# Varying a nanobody against an anti-sigma F factor antagonist

The target was the anti-sigma F factor antagonist from Bacillota, a protein that helps regulate sporulation.

Target sequence: MEIELKLVRKNLIVRLKGELDHHTASCFREEVEREFEKEIAQNLVLNLGELTFMDSSGLGVILGRYRRITEKGGKVVVTNMQPQVERLYSLSGLQKIIPHYRREEEALRNL

Starting nanobody (VHH): EVQLVESGGGLVQAGGSLRLSCAASGSTDNLYNSRWYRQAPGKQRELVASIILNLYIDYVDSVKGRFTISRDNAENTLYLQMNSLKPEDTAVYYCWDRDGGLYGRSYWGQGTQVTVSS

In silico complex, binder last:
């Protein structure tokens, strides 16, 4: 799994490529935690545009980030989901608490 | 607006059980993120249990296997079943809920006292 990080004001943009599963979830968690420990980022924009696979471990780590970030008053959004990932996301119900957008720009306008 | 009211606290002997309830009223149709907190005298309020979407459930280590969080969406009521209670569980227990959506608000109940005697 490849992770790209970009800080835009108080928004940490995280772009994932490959798979988010039980093998890769801890790497994603650690990278995001490291950036938030710098106390600049408040919000997470999770771009899944190049994520081809996600399982229940991936959903769990996203929810774990949501809990940590919202405890500190931040917000979490997801963007660019491919259909197979979006289907899993919708079945989980996460869209009820973590909004999703087609593009990063749209997400940023809502932050 | 959402109002949260806890009930079910009381005095119980060690090893006993209590079931706490938190009834939500008002604009309750987006309450998908619920928690129980507790605060012992002289201590900071601590998270006890959380439930999101009736699926993602987490507990503080000291209560795992003894406490069970659940939510009845039809009754808009959050529960905490507390079994095998210990004197160190003595605290005021608070429910907490958050609106769904990006800019949702958080709400607190006023608390219910739980006292566990040895």
């Amino acid at each position: 799994m490849e992770i790209e990080l970009k800080l835009v004001r108080k928004n940490l943009i995280v772009r994932l490529k490959g798979e988010l599963d039980h093998h890769t979830a801890s790497c994603f968690r650690e990278e995001v935690e490291r950036e938030f420990e710098k106390e600049i980022a408040q919000n997470l924009v999770l771009n899944l545009g190049e994520l081809t696979f996600m399982d229940s471990s991936g959903l769990g780590v996203i929810l774990g980030r949501y809990r940590r970030i919202t405890e500190k008053g931040g917000k979490v959004v997801v963007t660019n989901m491919q259909p197979q990932v979006e289907r899993l996301y919708s079945l989980s119900g996460l869209q009820k608490i973590i909004p999703h957008y087609r593009r990063e720009e749209e997400a940023l306008r809502n932050l | 607006e959402v109002q949260l009211v806890e009930s079910g606290g009381g005095l119980v002997q060690a090893g006993g059980s209590l079931r706490l309830s938190c009834a939500a009223s008002g604009s309750t149709d987006n309450l998908y993120n619920s928690r129980w907190y507790r605060q012992a005298p002289g201590k900071q309020r601590e998270l006890v249990a959380s439930i999101i979407l009736n699926l993602y459930i987490d507990y503080v280590d000291s209560v795992k296997g003894r406490f069970t969080i659940s939510r009845d969406n039809a009754e808009n009521t959050l529960y905490l079943q507390m079994n095998s209670l210990k004197p160190e569980d003595t605290a005021v227990y608070y429910c907490w809920d958050r609106d769904g959506g990006l800019y949702g608000r958080s709400y607190w109940g006023q608390g219910t006292q739980v006292t566990v005697s040895s």

The site combined a helical surface with neighbouring strands and loops. The binder's CDR2 met target L63, Y66, R67 and the stretch from G93 to I97, its CDR1 touched K96 and I97, and its CDR3 reached K75, P99, N110 and L111. Numbering is sequential along each chain, not an antibody scheme.

All structures and binding effects described here were computed, not measured. Each variant was made from, and compared with, the baseline: the best design up to that point.

## 1. L53W + Y103M

L53W + Y103M gave a poorer predicted binder. Binder L53 had nestled against target G93, L94, K96 and I97, while binder Y103 lay against target K75 and hydrogen-bonded to the N110 backbone. The variant had no reliable pose. Tryptophan may have been too bulky, and methionine lacks tyrosine's hydroxyl, but their effects could not be separated.

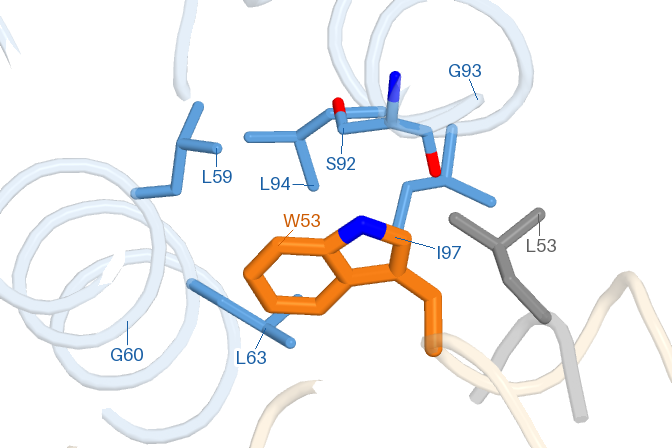
L53W near target G93, L94 and I97, with the old side chain gray, the new one orange and target residues blue. Each close-up shows one of several predicted models, with close polar atoms joined by dashes; the text follows the consensus of the predictions, so the two can differ.

## 2. L102V + Y103H

With L102V + Y103H, the predicted effect was negative. These CDR3 positions had together covered target K75, P99, N110 and L111. The variant could not be placed with confidence, perhaps because the shorter side chains no longer spanned that patch.

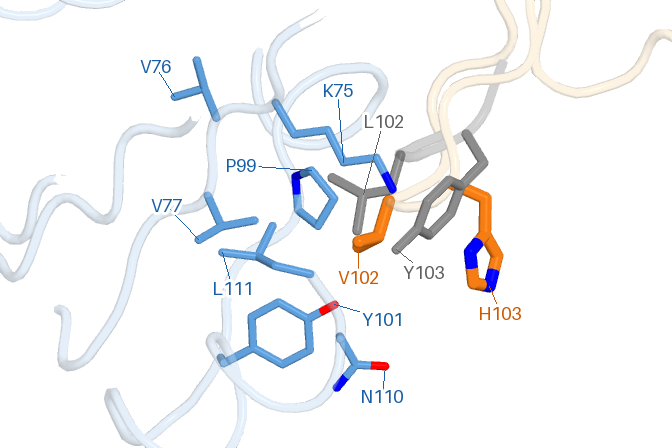
L102V + Y103H beside target K75, P99, N110 and L111.

## 3. G100Q

The G100Q variant was expected to be a weaker binder. The glycine had only grazed target K96, yet replacing it left the pose uncertain. CDR3 may need glycine's flexibility here, or have no room for a side chain.

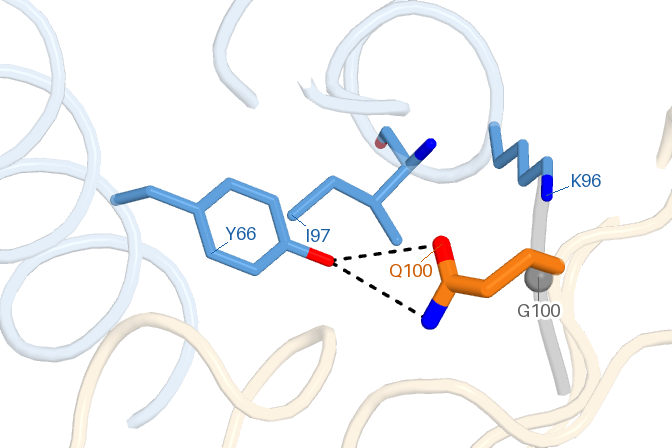
G100Q with target Y66, K96 and I97.

## 4. Y56E

Y56E produced a better predicted binder and became the baseline. The tyrosine had touched only target L63. Glutamate kept that contact, added G64 and formed a salt bridge with R67. Elsewhere, binder Y32 gained a hydrogen bond to target K96, binder L55 reached target L59, and binder G101 made a backbone hydrogen bond with target I97. The benefit probably reflected a closer overall fit, beyond charge pairing alone.

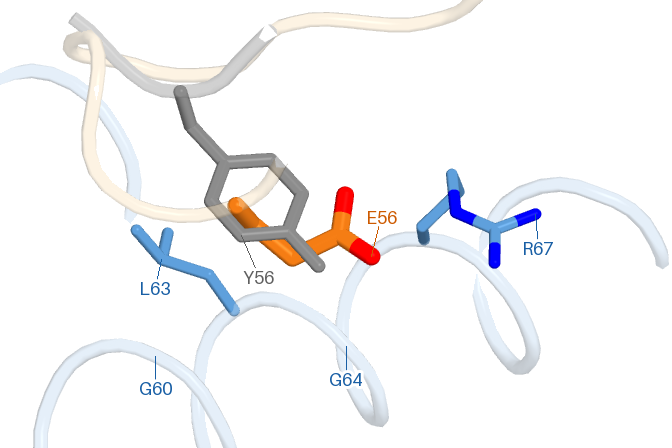
Y56E beside target L63, G64 and R67.

## 5. G101A + L102Y

The predicted effect of G101A + L102Y was strongly negative. Binder G101 and L102 had made backbone hydrogen bonds with target I97 and K75, respectively, and the leucine also rested against K75, P99 and N110. No dependable pose emerged. Backbone bonds require close approach, which either enlarged residue could have obstructed.

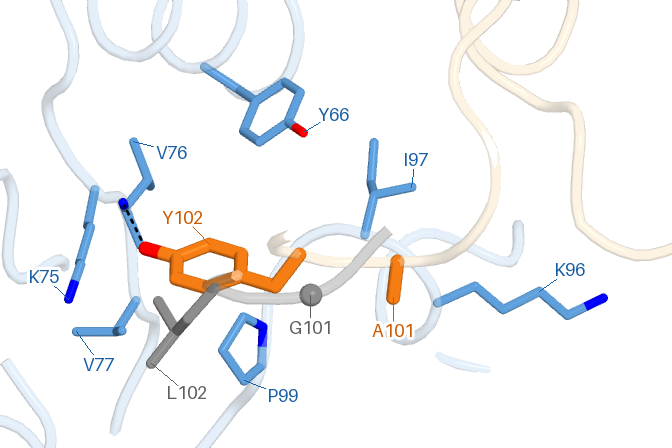
G101A + L102Y near target K75, I97 and P99.

## 6. Y32R + L53H

Y32R + L53H made a much poorer predicted binder, with no trustworthy pose. Binder Y32 had hydrogen-bonded to target K96, and binder L53 had sat among target L63, G93, L94 and I97. Arginine may have been repelled by the lysine, while polar histidine seemed ill suited to a largely hydrophobic patch.

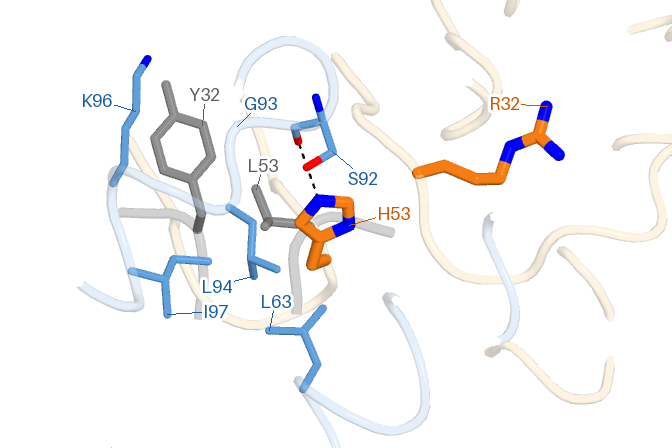
Y32R + L53H with target L63, L94, K96 and I97.

## 7. Y32W + L55I

Y32W + L55I left predicted binding essentially unchanged, and the baseline stayed. Tryptophan lay against target K96 and I97 without the tyrosine's hydrogen bond. Isoleucine kept target L63 but lost L59. Binder G101 switched its backbone bond from target I97 to K96, and binder L102 picked up target L111. The gains and losses apparently balanced.

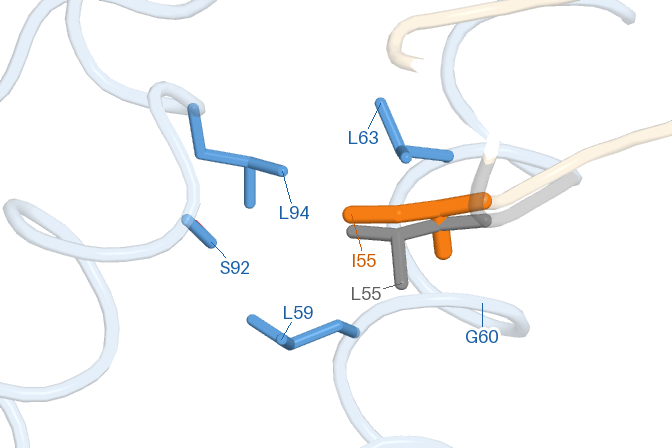
L55I near target L59 and L63.

## 8. L55I + E56Q

The L55I + E56Q variant was expected to be a stronger binder and was carried forward. This time isoleucine retained both target L59 and L63. Glutamine stayed against target L63 and G64 but gave up the salt bridge to R67, so that bridge was evidently dispensable. The contacts did not explain the improvement.

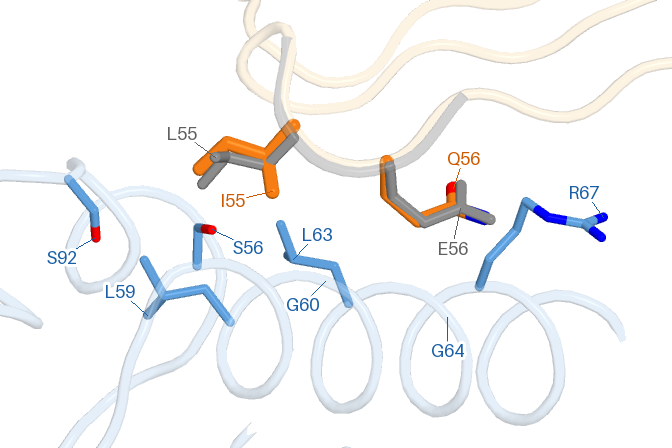
L55I + E56Q beside target L59, L63, G64 and R67.

## 9. R35H + S50E

For R35H + S50E, the predicted effect was large and negative. Both original residues had brushed target R67, and the arginine also T70 and E71. Neither replacement held a lasting contact, although glutamate might in principle pair with R67. The pose shifted: binder Y32 left target K96 for Y66, and binder L53 lost target L63. New hydrogen bonds from binder N54 to the target's L91 and S92 backbone apparently did not compensate.

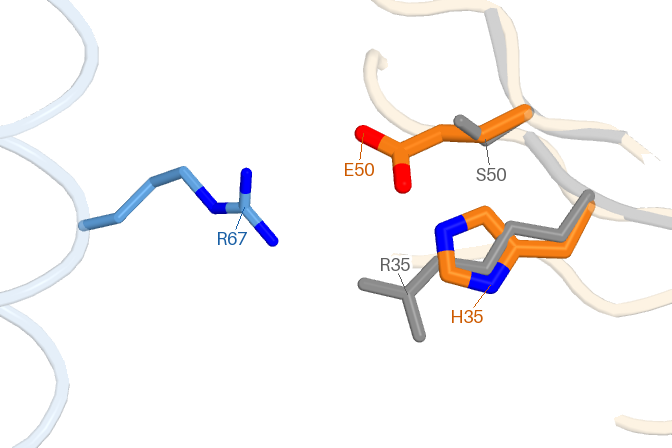
R35H + S50E near target R67, with the old binder laid onto the new pose.

## 10. D58Y + Y103A

D58Y + Y103A yielded a poorer predicted binder. Tyrosine at binder position 58 still touched target R67 but could not reproduce aspartate's salt bridge. Alanine lost the contacts Y103 had made with target K75 and N110. Binder L102 gained target V77 but lost its backbone bond to K75, and binder I55 left target L59. Either replacement could have been responsible.

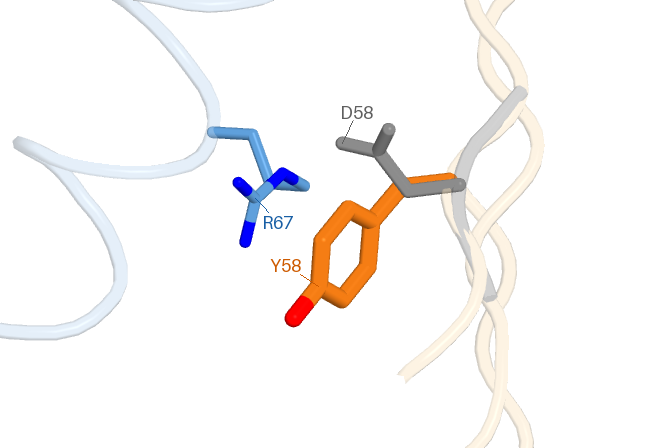
D58Y beside target R67.

## 11. Q56Y + D99E

Q56Y + D99E had a positive predicted effect and set a new baseline. Unlike in the starting design, tyrosine at 56 now covered target L63, G64 and R67 and hydrogen-bonded to R67, while binder D58 stopped packing against that arginine. Position 99 made no persistent contact before or after. The tyrosine's broader reach offered a plausible explanation, though an indirect contribution from D99E remained possible.

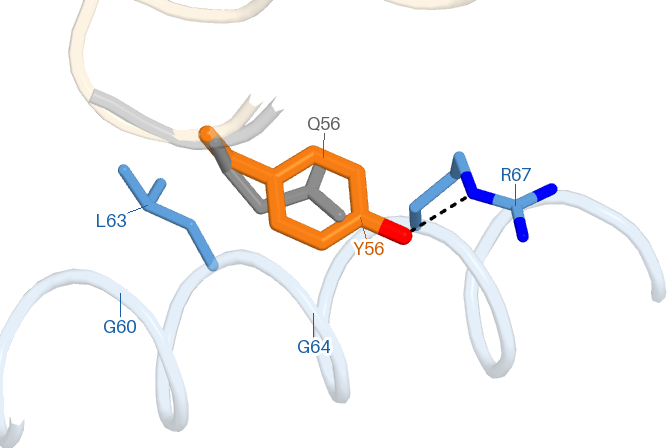
Q56Y with target L63, G64 and R67.

## 12. G100Y + Y103V

With G100Y + Y103V, the nanobody was expected to be a far weaker binder. Binder G100 had skimmed target K96 and I97, and binder Y103 had engaged target K75 and N110. The pose became unreliable. As in variant 3, a side chain at 100 may have disturbed the loop, and valine lacked tyrosine's reach and hydroxyl.

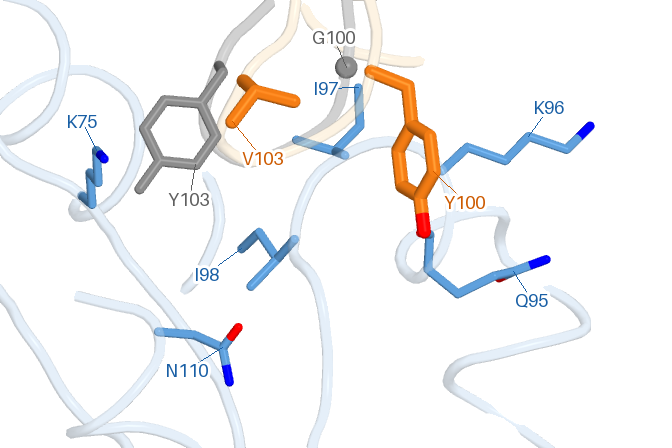
G100Y + Y103V near target K75, K96, I97 and N110.

## 13. I55S + Y56S

I55S + Y56S resulted in a much poorer predicted binder. The original pair had covered target L59, L63, G64 and R67, with a hydrogen bond to the last. With two small, polar serines, no convincing pose was found, probably because too little surface remained against the helix.

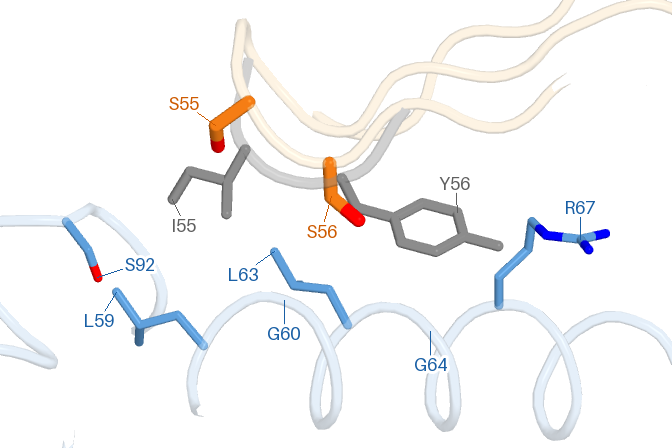
I55S + Y56S laid onto the earlier design's pose, beside target L59, L63, G64 and R67.

## 14. N30F + Y32I

The predicted effect of N30F + Y32I was sharply negative, and the pose was left in doubt. Binder N30 had scarcely reached target K96, whereas binder Y32 had hydrogen-bonded to it and lain against K96 and I97. Since the tryptophan variant was tolerated, losing the aromatic ring may have mattered more than losing the bond. The added phenylalanine could also have interfered.

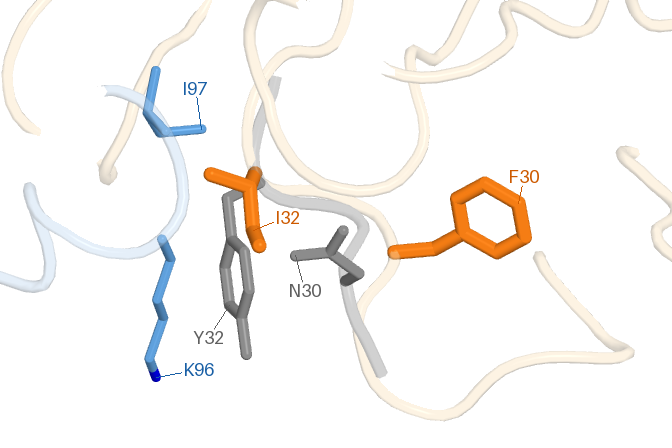
N30F + Y32I laid onto the earlier design's pose, near target K96 and I97.

## 15. N33D + R98K

N33D + R98K gave a better predicted binder, which became the baseline. Both positions stayed marginal: 33 went from grazing target Y66 and I97 to Y66 alone, and 98 from target T70 to Y66. Binder R35, L47 and I52 closed around target R67. Meanwhile, binder I52 left target I97, and binder Y32 and Y56 lost their hydrogen bonds to target K96 and R67. The benefit appeared indirect, perhaps from better enclosure of the arginine.

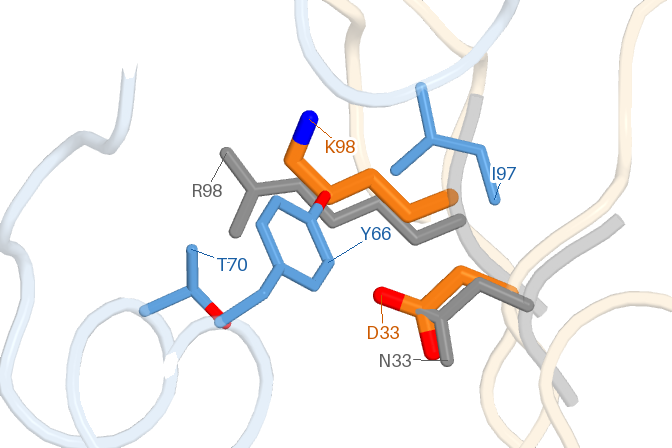
N33D + R98K with target Y66, T70 and I97.

## 16. I52L + I55Y

The I52L + I55Y variant was expected to be a weaker binder. Leucine kept target L63 and Y66 but exchanged R67 for I97. The new tyrosine lost isoleucine's hold on target L63, and neighbouring binder Y56 withdrew from target G64 and R67. Binder D33 gained a hydrogen bond to target Y66, and binder L53 reached target K96, but looser packing along the helix seemingly outweighed these gains.

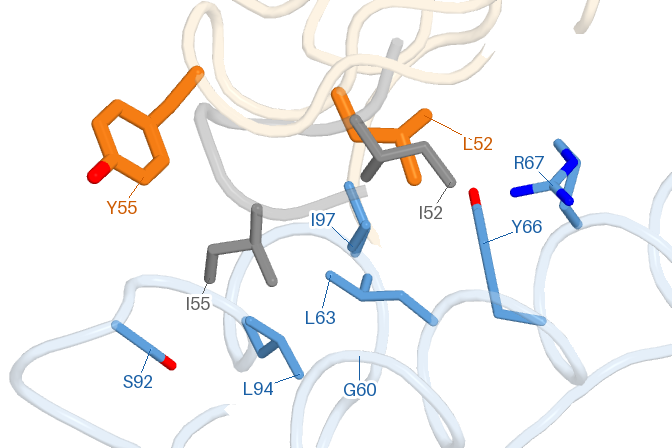
I52L + I55Y beside target L63, Y66, R67 and I97.

## The resulting design

Variant 15 was the best overall, a far better predicted binder than the start, with a confidently modelled interface. It carried N33D + L55I + R98K + D99E, position 56 having returned to tyrosine.

Final sequence: EVQLVESGGGLVQAGGSLRLSCAASGSTDNLYDSRWYRQAPGKQRELVASIILNIYIDYVDSVKGRFTISRDNAENTLYLQMNSLKPEDTAVYYCWDKEGGLYGRSYWGQGTQVTVSS

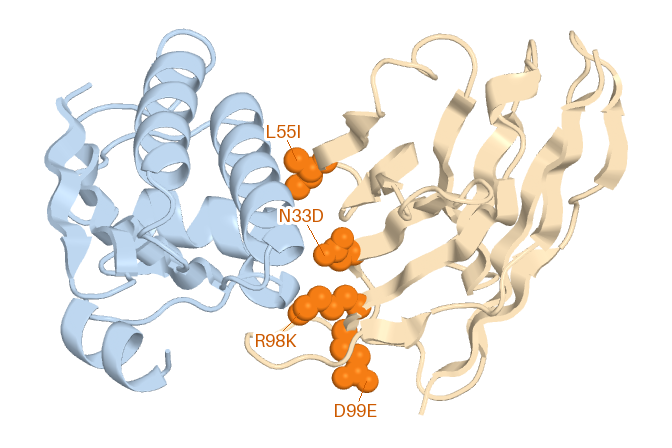
The final complex, with the target pale blue, the binder pale orange and side chains that differ from the start as orange spheres.

## What this target wants from a binder

The predictions favored hydrophobic CDR2 side chains over target L63, Y66, L94 and I97: isoleucine at binder positions 52 and 55, and leucine at 53. Position 56 accepted glutamate, glutamine or tyrosine, each able to span target L63 and G64. Target R67 was best surrounded by binder R35, L47, S50, I52 and Y56, with D58 supplying a salt bridge.

They also favored an aromatic residue at binder position 32 against target K96 and I97. In CDR3, they favored glycines at 100 and 101, close to the target, followed by L102 and Y103 against target K75 and N110.

Changes to avoid included enlarging those glycines, shortening binder residues 102 and 103, putting serines at 55 and 56, and placing rings at 53 or 55. Most of this evidence came from paired replacements, so the verdict on any single position remained tentative.